Scientist: What is that leucine on the target helix, with so many binder side chains gathered around it?

Colleague: It is a hydrophobic spot amid arginines and lysines on our target, a VapC9 PIN-like domain-containing protein from Candidatus Micrarchaeota. Every structure and binding effect here is computed rather than measured, and may be mistaken.

Scientist: The target sequence is MLEAVLDTNFLMLAHQFHVDIFGELRELLGGYKAVTCEGVIRELQRLSLEKGDDSAAARYALKMLKMREVEVKSNAGEVDEWILEYCAKKGAVACTVDKELVEKLKKEGVRVVVLRGKSRLQLA

The starting nanobody, numbered sequentially along its chain, is QVQLVESGGGLVQPGRSLRLSCAASGYPVDLYWNAWYRQAPGKQRELVASIDFLGKLNYADSVKGRFTISRDNGKNTVYLQMNSLKPEDTAVYYCNVVEKEYWGQGTQVTVSS

Computed backbone of the complex, before any changes:
């Protein structure tokens, strides 16, 4: 089954821009399994307890991950490096809004889902 | 604000049990990594037990089979059940959320004849 790997800022889009990221991914990819890693969970947890606008988005992301039973993988090293290696080796789709990571993923032949016009997801 | 309040410590004889409670406010306990640490005089604070976002449990080797971490989401409380207590379990016990960032005040556990 196709895997879609979710990064921290991508998960926060649902609250920040009122985007149904899981519904949009289903429309875009069809059958897929959402996955993330422990590093993303830890970053969301840290952001959710800090002051600022990101706190609410991070808390909402954690609730979505729990309700949707998103698979959480162990990662060695930094999150971005893990995403790059995992997606390249597994043929997974990467879901990120980090422009630098998008370019690295595209160089490795990894399909990337990004946000278009702050309202819809698309393949980059 | 995040607040963590430990309770349940005390003086007990070896072989007895205690249950520590960590009442949390400012966040729902089931969305976070929660842990119990302990610190004996003159020693570094050490991880005793943790429960993660998915409910996965981890224990220090010295307490495996004797201690159990759990949480009650309805009461927003994390517990440490400590059975078969030994003198070497004597320490201040701290609850923690988001590793090393948010701590309770600690509760003293003393295991002595």
């Amino acid at each position: 089954m196709l895997e879609a790997v979710l990064d921290t800022n991508f998960l926060m889009l649902a609250h920040q821009f009122h985007v149904d990221i899981f519904g949009e991914l289903r429309e875009l990819l069809g059958g897929y399994k959402a996955v993330t890693c422990e590093g993303v969970i830890r970053e969301l947890q840290r952001l959710s307890l800090e002051k600022g606008d990101d706190s609410a988005a991070a808390r909402y992301a954690l609730k979505m991950l729990k309700m949707r039973e998103v698979e959480v993988k162990s990662n060695a090293g930094e999150v971005d490096e893990w995403i790059l290696e995992y997606c390249a080796k597994k043929g997974a789709v990467a879901c990120t809004v980090d422009k630098e990571l998008v370019e690295k993923l595209k160089k490795e032949g990894v399909r990337v889902v990004v946000l278009r016009g702050k309202s819809r997801l698309q393949l980059a | 604000q995040v607040q963590l309040v430990e309770s349940g410590g005390g003086l007990v004889q070896p072989g007895r049990s205690l249950r520590l409670s960590c009442a949390a406010s400012g966040y729902p306990v089931d969305l976070y990594w929660n842990a119990w640490y302990r610190q004996a005089p003159g020693k570094q604070r050490e991880l005793v037990a943790s429960i993660d976002f998915l409910g996965k449990l981890n224990y220090a080797d010295s307490v495996k089979g004797r201690f159990t971490i759990s949480r009650d989401n309805g009461k927003n409380t994390v517990y440490l059940q400590m059975n078969s207590l030994k003198p070497e379990d004597t320490a201040v016990y701290y609850c923690n959320v988001v590793e090393k960032e948010y701590w309770g005040q600690g509760t003293q556990v003393t295991v002595s004849s």

How do they meet?

Colleague: That leucine, target L49, touches binder V2, Y27, Y32, V98 and Y102. Binder L31 and F53 lie against target L62 and K66, while binder E99 and E101 form salt bridges with target R42 and R46. This design is our initial reference, and each candidate is built on the reference of the moment and compared with it.

Scientist: Is the candidate with E99Q, in CDR3, predicted to bind more weakly than the reference or more strongly?

Colleague: More weakly, the prediction says. Glutamine has the shape of glutamate without the charge, so it cannot keep the salt bridge to target R42. That pairing may help anchor the starting design, though the candidate has no reliable modelled placement to confirm it.

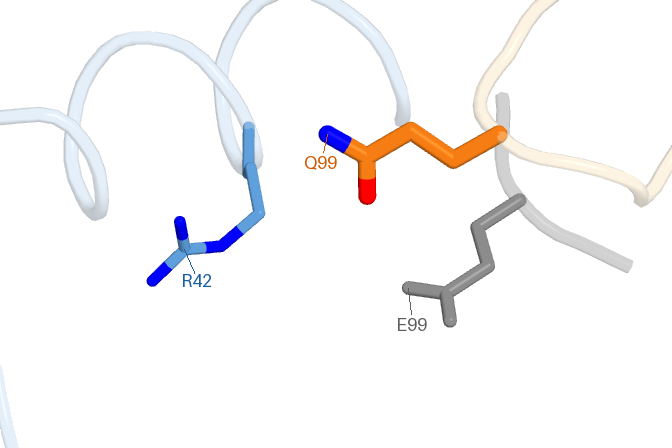
E99Q beside target R42, with the old side chain gray, the new one orange and target residues blue, as in every close-up. Here and below, any dashes link polar atoms that lie close in one sampled model; only those that persist from model to model count as bonds in the text.

Scientist: Is predicted binding lower or higher after Y32E, in CDR1?

Colleague: Much lower. The tyrosine rests against target Q45, L49 and L62 and hydrogen-bonds to S48. The candidate cannot be placed with confidence, but I infer that a charged carboxylate is a poor substitute for a ring between leucines.

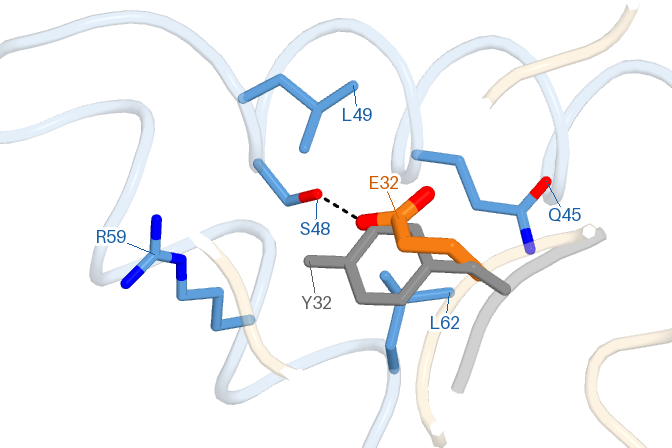
Y32E with target Q45, S48, L49, R59 and L62.

Scientist: What is the expected outcome of L31D in CDR1 with Y102W in CDR3?

Colleague: Probably greatly diminished binding. Binder L31 nestles against target L62, K63 and K66, its backbone hydrogen-bonded to Q45, and Y102 touches target L49. Aspartate removes hydrophobic surface and tryptophan adds bulk. With no trustworthy arrangement to inspect, either could be responsible.

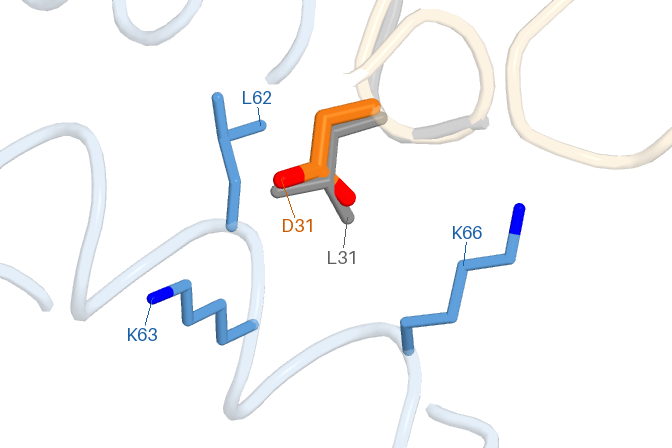
L31D with target L62, K63 and K66, the candidate laid onto the earlier design's pose.

Scientist: Hypothetically, would K56F in CDR2 together with E99Q make a worse binder or a better one?

Colleague: Far worse, by prediction. Binder K56 has no lasting target contact, and E99Q again removes the charge facing target R42. The drop exceeds that of E99Q alone, so K56F may add harm, but the docking is too uncertain to show how.

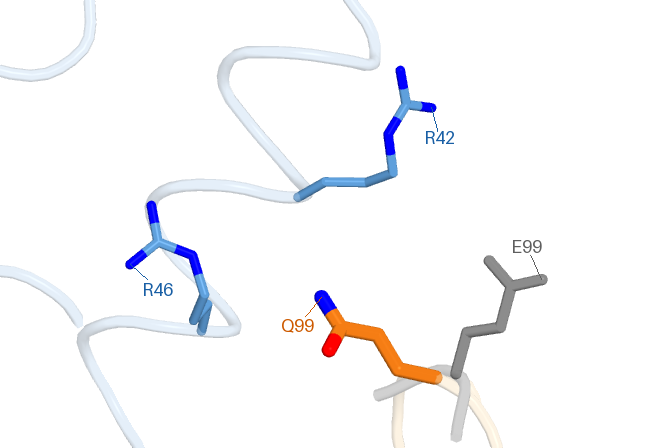
E99Q with target R42 and R46.

Scientist: I only have budget for candidates expected to improve binding. Does W33N, in CDR1, qualify?

Colleague: It qualifies; predicted binding goes up, and this becomes the reference. The tryptophan only grazes target Q45, and the asparagine grazes R42 and Q45. Such faint contacts don't explain the gain. Perhaps a smaller residue lets its neighbours settle.

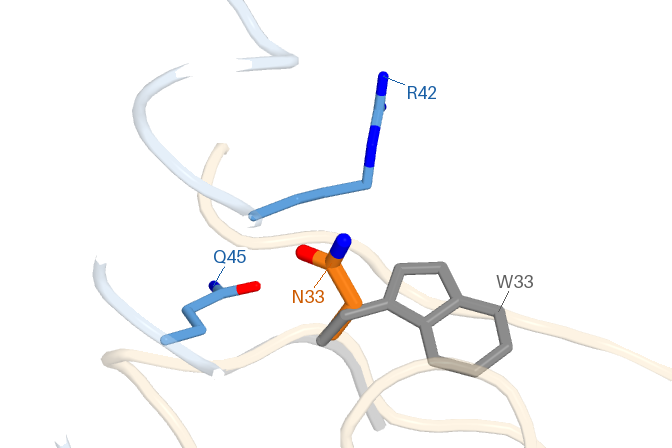
W33N with target R42 and Q45.

Scientist: Does L31E impair predicted binding?

Colleague: Yes, severely in the prediction. The glutamate finds a salt bridge with target R59, and binder Y32 and N33 gain hydrogen bonds. But the leucine's contacts with target L62, K63 and K66 go, along with its backbone bond to Q45, and Y32 leaves L62. The new polar contacts apparently cannot repay that lost fit.

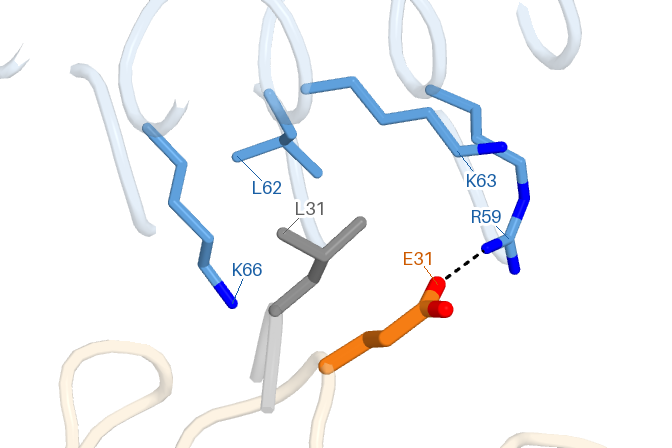
L31E with target R59, L62, K63 and K66.

Scientist: Would the candidate with V98T and E99L, both in CDR3, be expected to bind more weakly or more strongly?

Colleague: Probably neither; it is predicted to roughly equal the reference, which stays. Binder V98 lies against target R46 and L49, while E99 by now only brushes R42. Neither replacement holds a steady contact, suggesting that this reference depends little on those side chains.

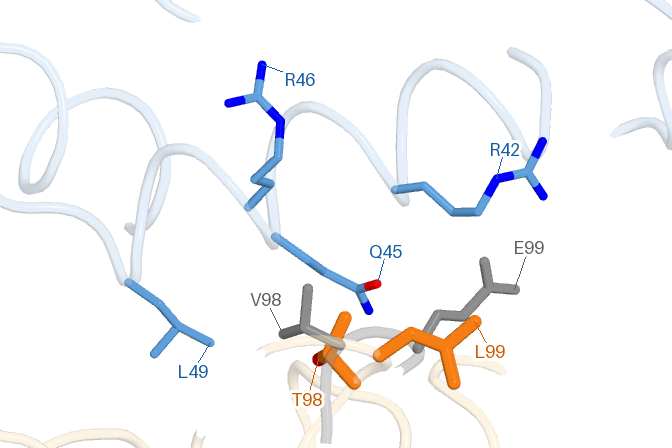
V98T and E99L with target R42, Q45, R46 and L49.

Scientist: Is computed binding lower or higher after L54F in CDR2 plus Y102F?

Colleague: Lower. Binder position 54 touches target V72, on a strand, with either side chain. F102 still meets target L49 but lacks the hydroxyl for tyrosine's hydrogen bond to that residue's backbone, and binder Y32 loses target L62. The missing bond is a plausible cause, though the larger ring at 54 could contribute.

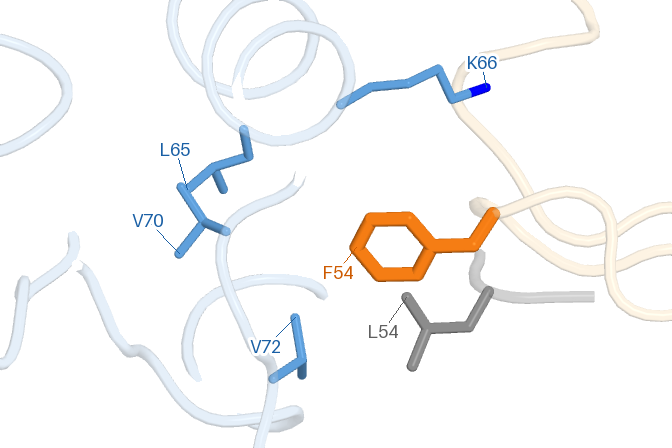
L54F with target L65, K66, V70 and V72.

Scientist: What should we expect from P28E in CDR1 with V98N?

Colleague: Probably much improved binding, and both mutations enter the reference. Where proline only skims target R59, E28 forms a salt bridge with K63. N98 gives up valine's contact with target R46, keeps L49 and hydrogen-bonds to Q45. An acid suits this basic surface and an amide suits glutamine, so either could supply the gain.

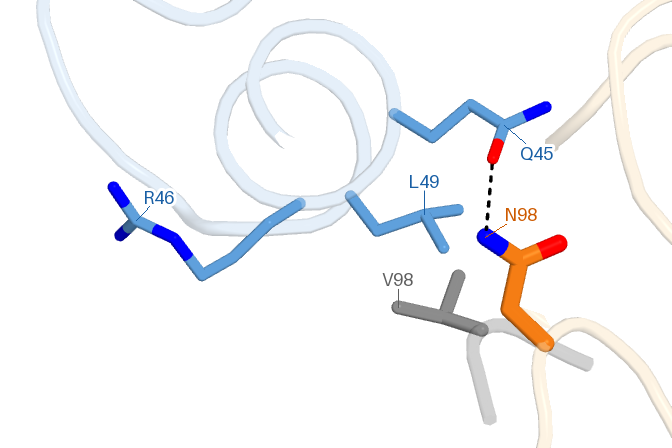
V98N with target Q45, R46 and L49.

Scientist: Hypothetically, would Y32F with N98V make it worse or better?

Colleague: Neither, as modelled, so we keep the reference. F32 retains target Q45 and L49 but loses L62 and the hydrogen bond to S48. V98 hardly reaches L49 and loses the bond to Q45. Those bonds seem dispensable here, which hints that E28 matters in the previous gain, although Y32F clouds the comparison.

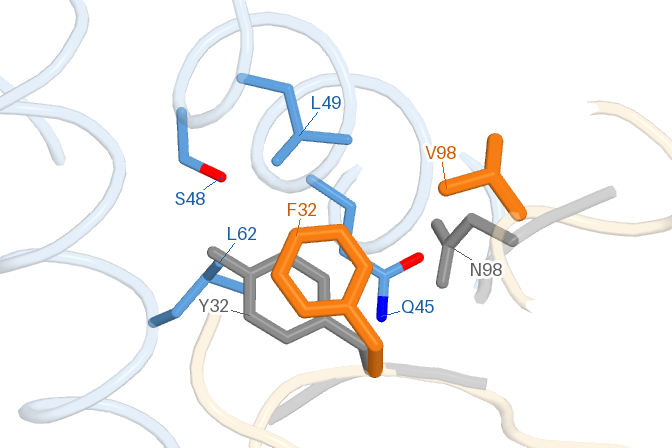
Y32F and N98V with target Q45, S48, L49 and L62.

Scientist: Does E99Y with E101M, both in CDR3, earn a place in my budget?

Colleague: It does; predicted binding rises, and both are carried forward. In the outgoing reference, neither glutamate holds a steady contact any longer. Now Y99 lies against target R42, and M101 against L49 and E50. Aromatic rings pair well with arginine, and methionine moulds around leucine, so the pair plausibly turns idle positions into useful surface.

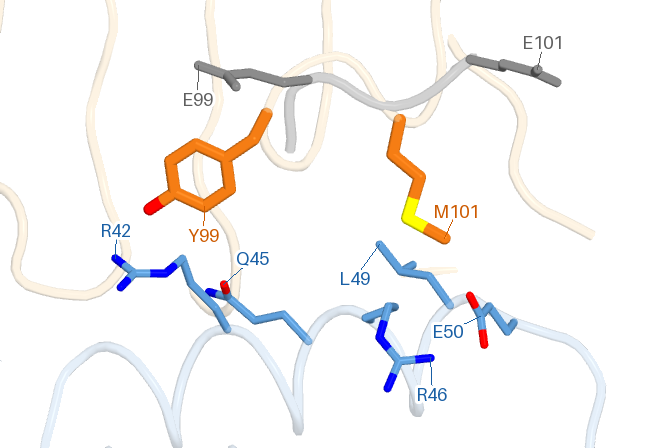
E99Y and E101M with target R42, Q45, R46, L49 and E50.

Scientist: Does Y32W with N98H impair modelled binding?

Colleague: Yes, the computed loss is large. W32 keeps target Q45 and L49 but not L62 or the bond to S48. H98 trades L49 for glancing contacts with R42 and Q45, while binder Y27 and M101 also come off L49. I suspect the bigger side chains crowd this patch, without knowing which matters more.

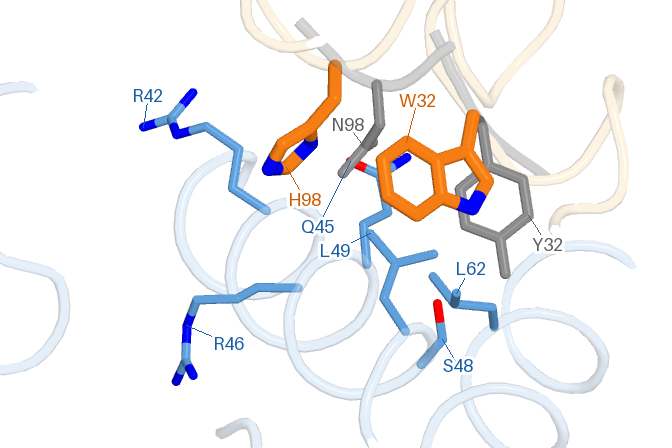
Y32W and N98H with target R42, Q45, R46, S48, L49 and L62.

Scientist: Is the candidate with N98Y alone predicted to bind more weakly or more strongly?

Colleague: Much more weakly, most likely. Asparagine sits against target L49, whereas tyrosine finds no stable contact. Binder M101 also loses target L49 and E50, and binder L31 loses K66. Since valine, threonine and asparagine all appear tolerated at 98, there is probably room only for something small.

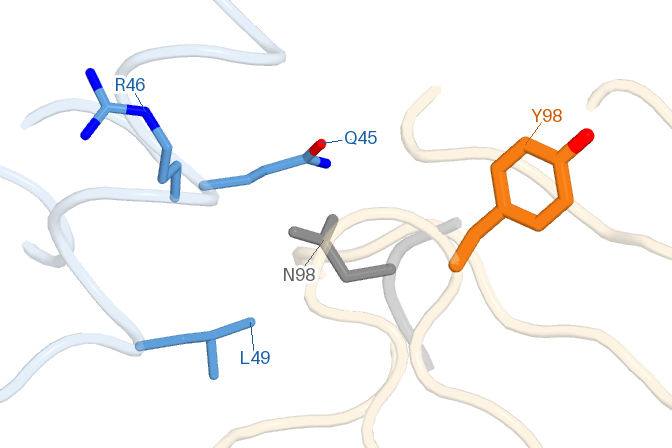
N98Y with target Q45, R46 and L49.

Scientist: Is predicted binding lower or higher after Y27L with L31G, both in CDR1?

Colleague: Far lower. Binder Y27 loses the ring that leans on target L49, and glycine leaves no side chain to meet L62, K63 and K66. No dependable pose emerges. The result fits the other substitutions of L31, but Y27L may share the blame.

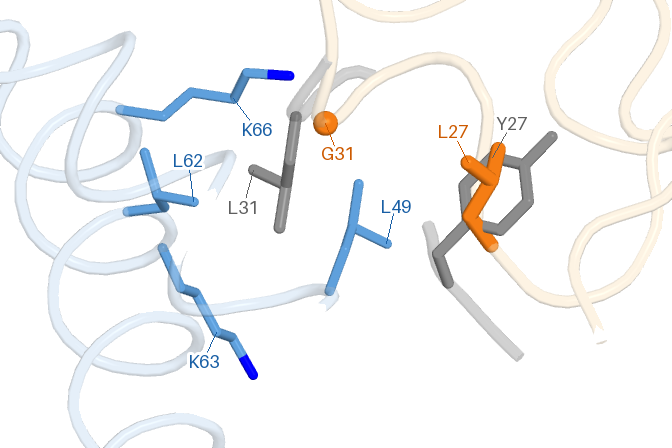
Y27L and L31G with target L49, L62, K63 and K66.

Scientist: What is the expected outcome of D30Y, in CDR1?

Colleague: Probably unchanged binding, so D30 stays. Its backbone hydrogen bond to target K66 gives way to tyrosine resting against that lysine. Binder L31 loses K66, while N98 and M101 gain contact with target Q45 and R46, respectively. It looks like an even exchange.

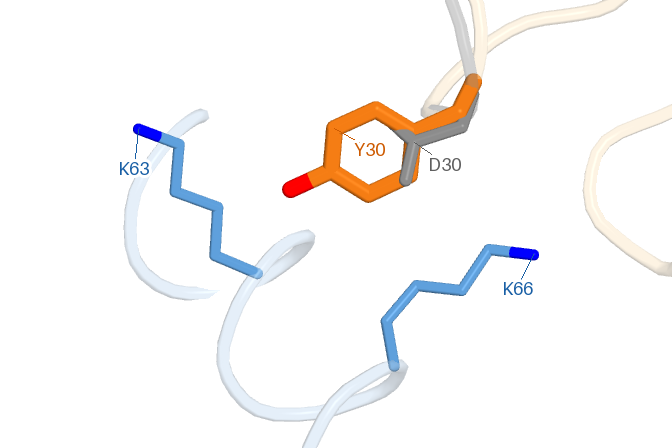
D30Y with target K63 and K66.

Scientist: Hypothetically, would F53W in CDR2 with Y102N make it worse or better?

Colleague: Much worse, according to the prediction. W53 keeps target I41 and K66, including the backbone bond, but loses L62, and neighbouring binder L54 leaves target V72. N102 gives up both the contact with target L49 and the bond to its backbone. Both flanks of the interface loosen, and a new salt bridge from binder D30 to K66 apparently cannot compensate.

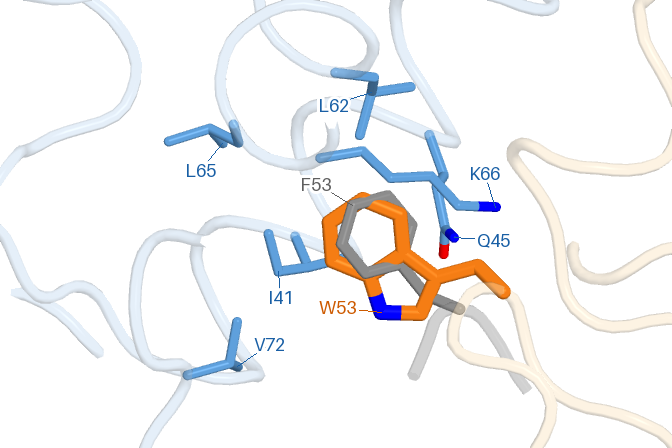
F53W with target I41, Q45, L62, L65, K66 and V72.

Scientist: On the same budget, does Y32V qualify?

Colleague: It doesn't; predicted binding goes down. Valine still touches target L49 but loses Q45, L62 and the bond to S48, despite some new contacts elsewhere. Taken with the other mutations at 32, this suggests that a single aromatic ring fits best, with valine too short to span the patch.

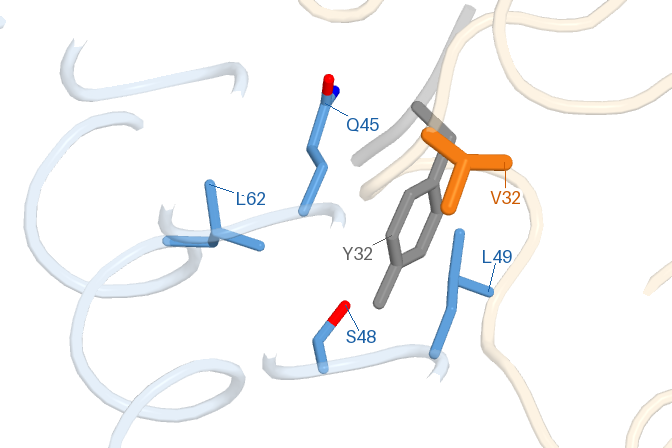
Y32V with target Q45, S48, L49 and L62.

Scientist: Does Y27A with Y99F impair computed binding?

Colleague: Yes, it is predicted to. Alanine scarcely reaches target L49, whereas F99 meets R42 as the tyrosine does. Binder Y32 also loses target L62, M101 loses E50, and Y102 loses its bond to the L49 backbone. The missing ring at 27 is the likelier cause, though neither mutation appears alone.

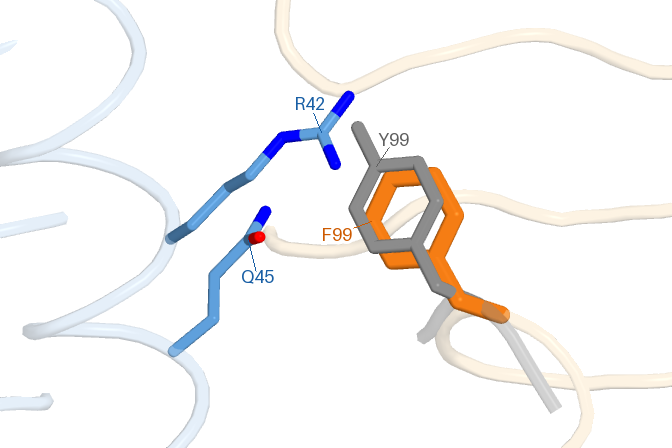
Y99F with target R42 and Q45.

Scientist: Which design comes out best overall?

Colleague: The reference carrying P28E, W33N, V98N, E99Y and E101M. It is predicted to bind far better than the start, with a confidently modelled interface. Its sequence is QVQLVESGGGLVQPGRSLRLSCAASGYEVDLYNNAWYRQAPGKQRELVASIDFLGKLNYADSVKGRFTISRDNGKNTVYLQMNSLKPEDTAVYYCNVNYKMYWGQGTQVTVSS

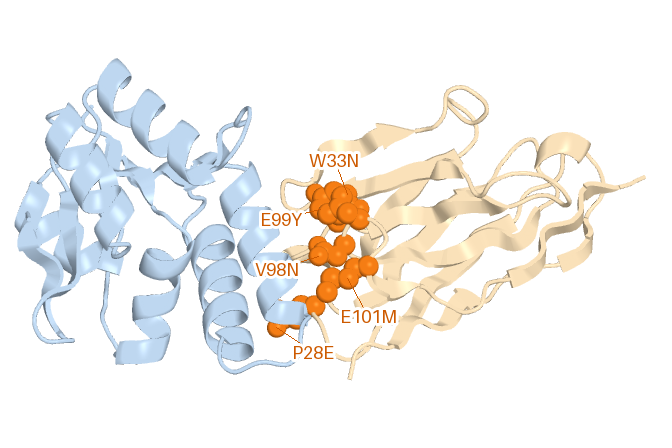
The final complex, with the target pale blue, the binder pale orange and side chains that differ from the start as orange spheres.

Scientist: So what does this target want from a binder?

Colleague: The predictions favor close, well-sized cover for target L49 and L62. On the binder, that means leucine at 31, tyrosine or possibly phenylalanine at 32, and a small residue at 98. With less certainty, because the mutations come in pairs, they favor tyrosines at 27 and 102 and methionine at 101 around target L49, plus F53 and L54 toward target I41, K66 and V72.

Around that core, they favor an acid at binder 28 facing target K63, an aromatic ring at 99 against R42, and asparagine over tryptophan at 33. Position 30 accepts aspartate or tyrosine. They argue against acids at 31 or 32, bulk at 98, and shrinking the side chains that cover the target's leucines. Although the site is rich in positive charge, a salt bridge gained at the expense of that hydrophobic fit is predicted to be a poor trade.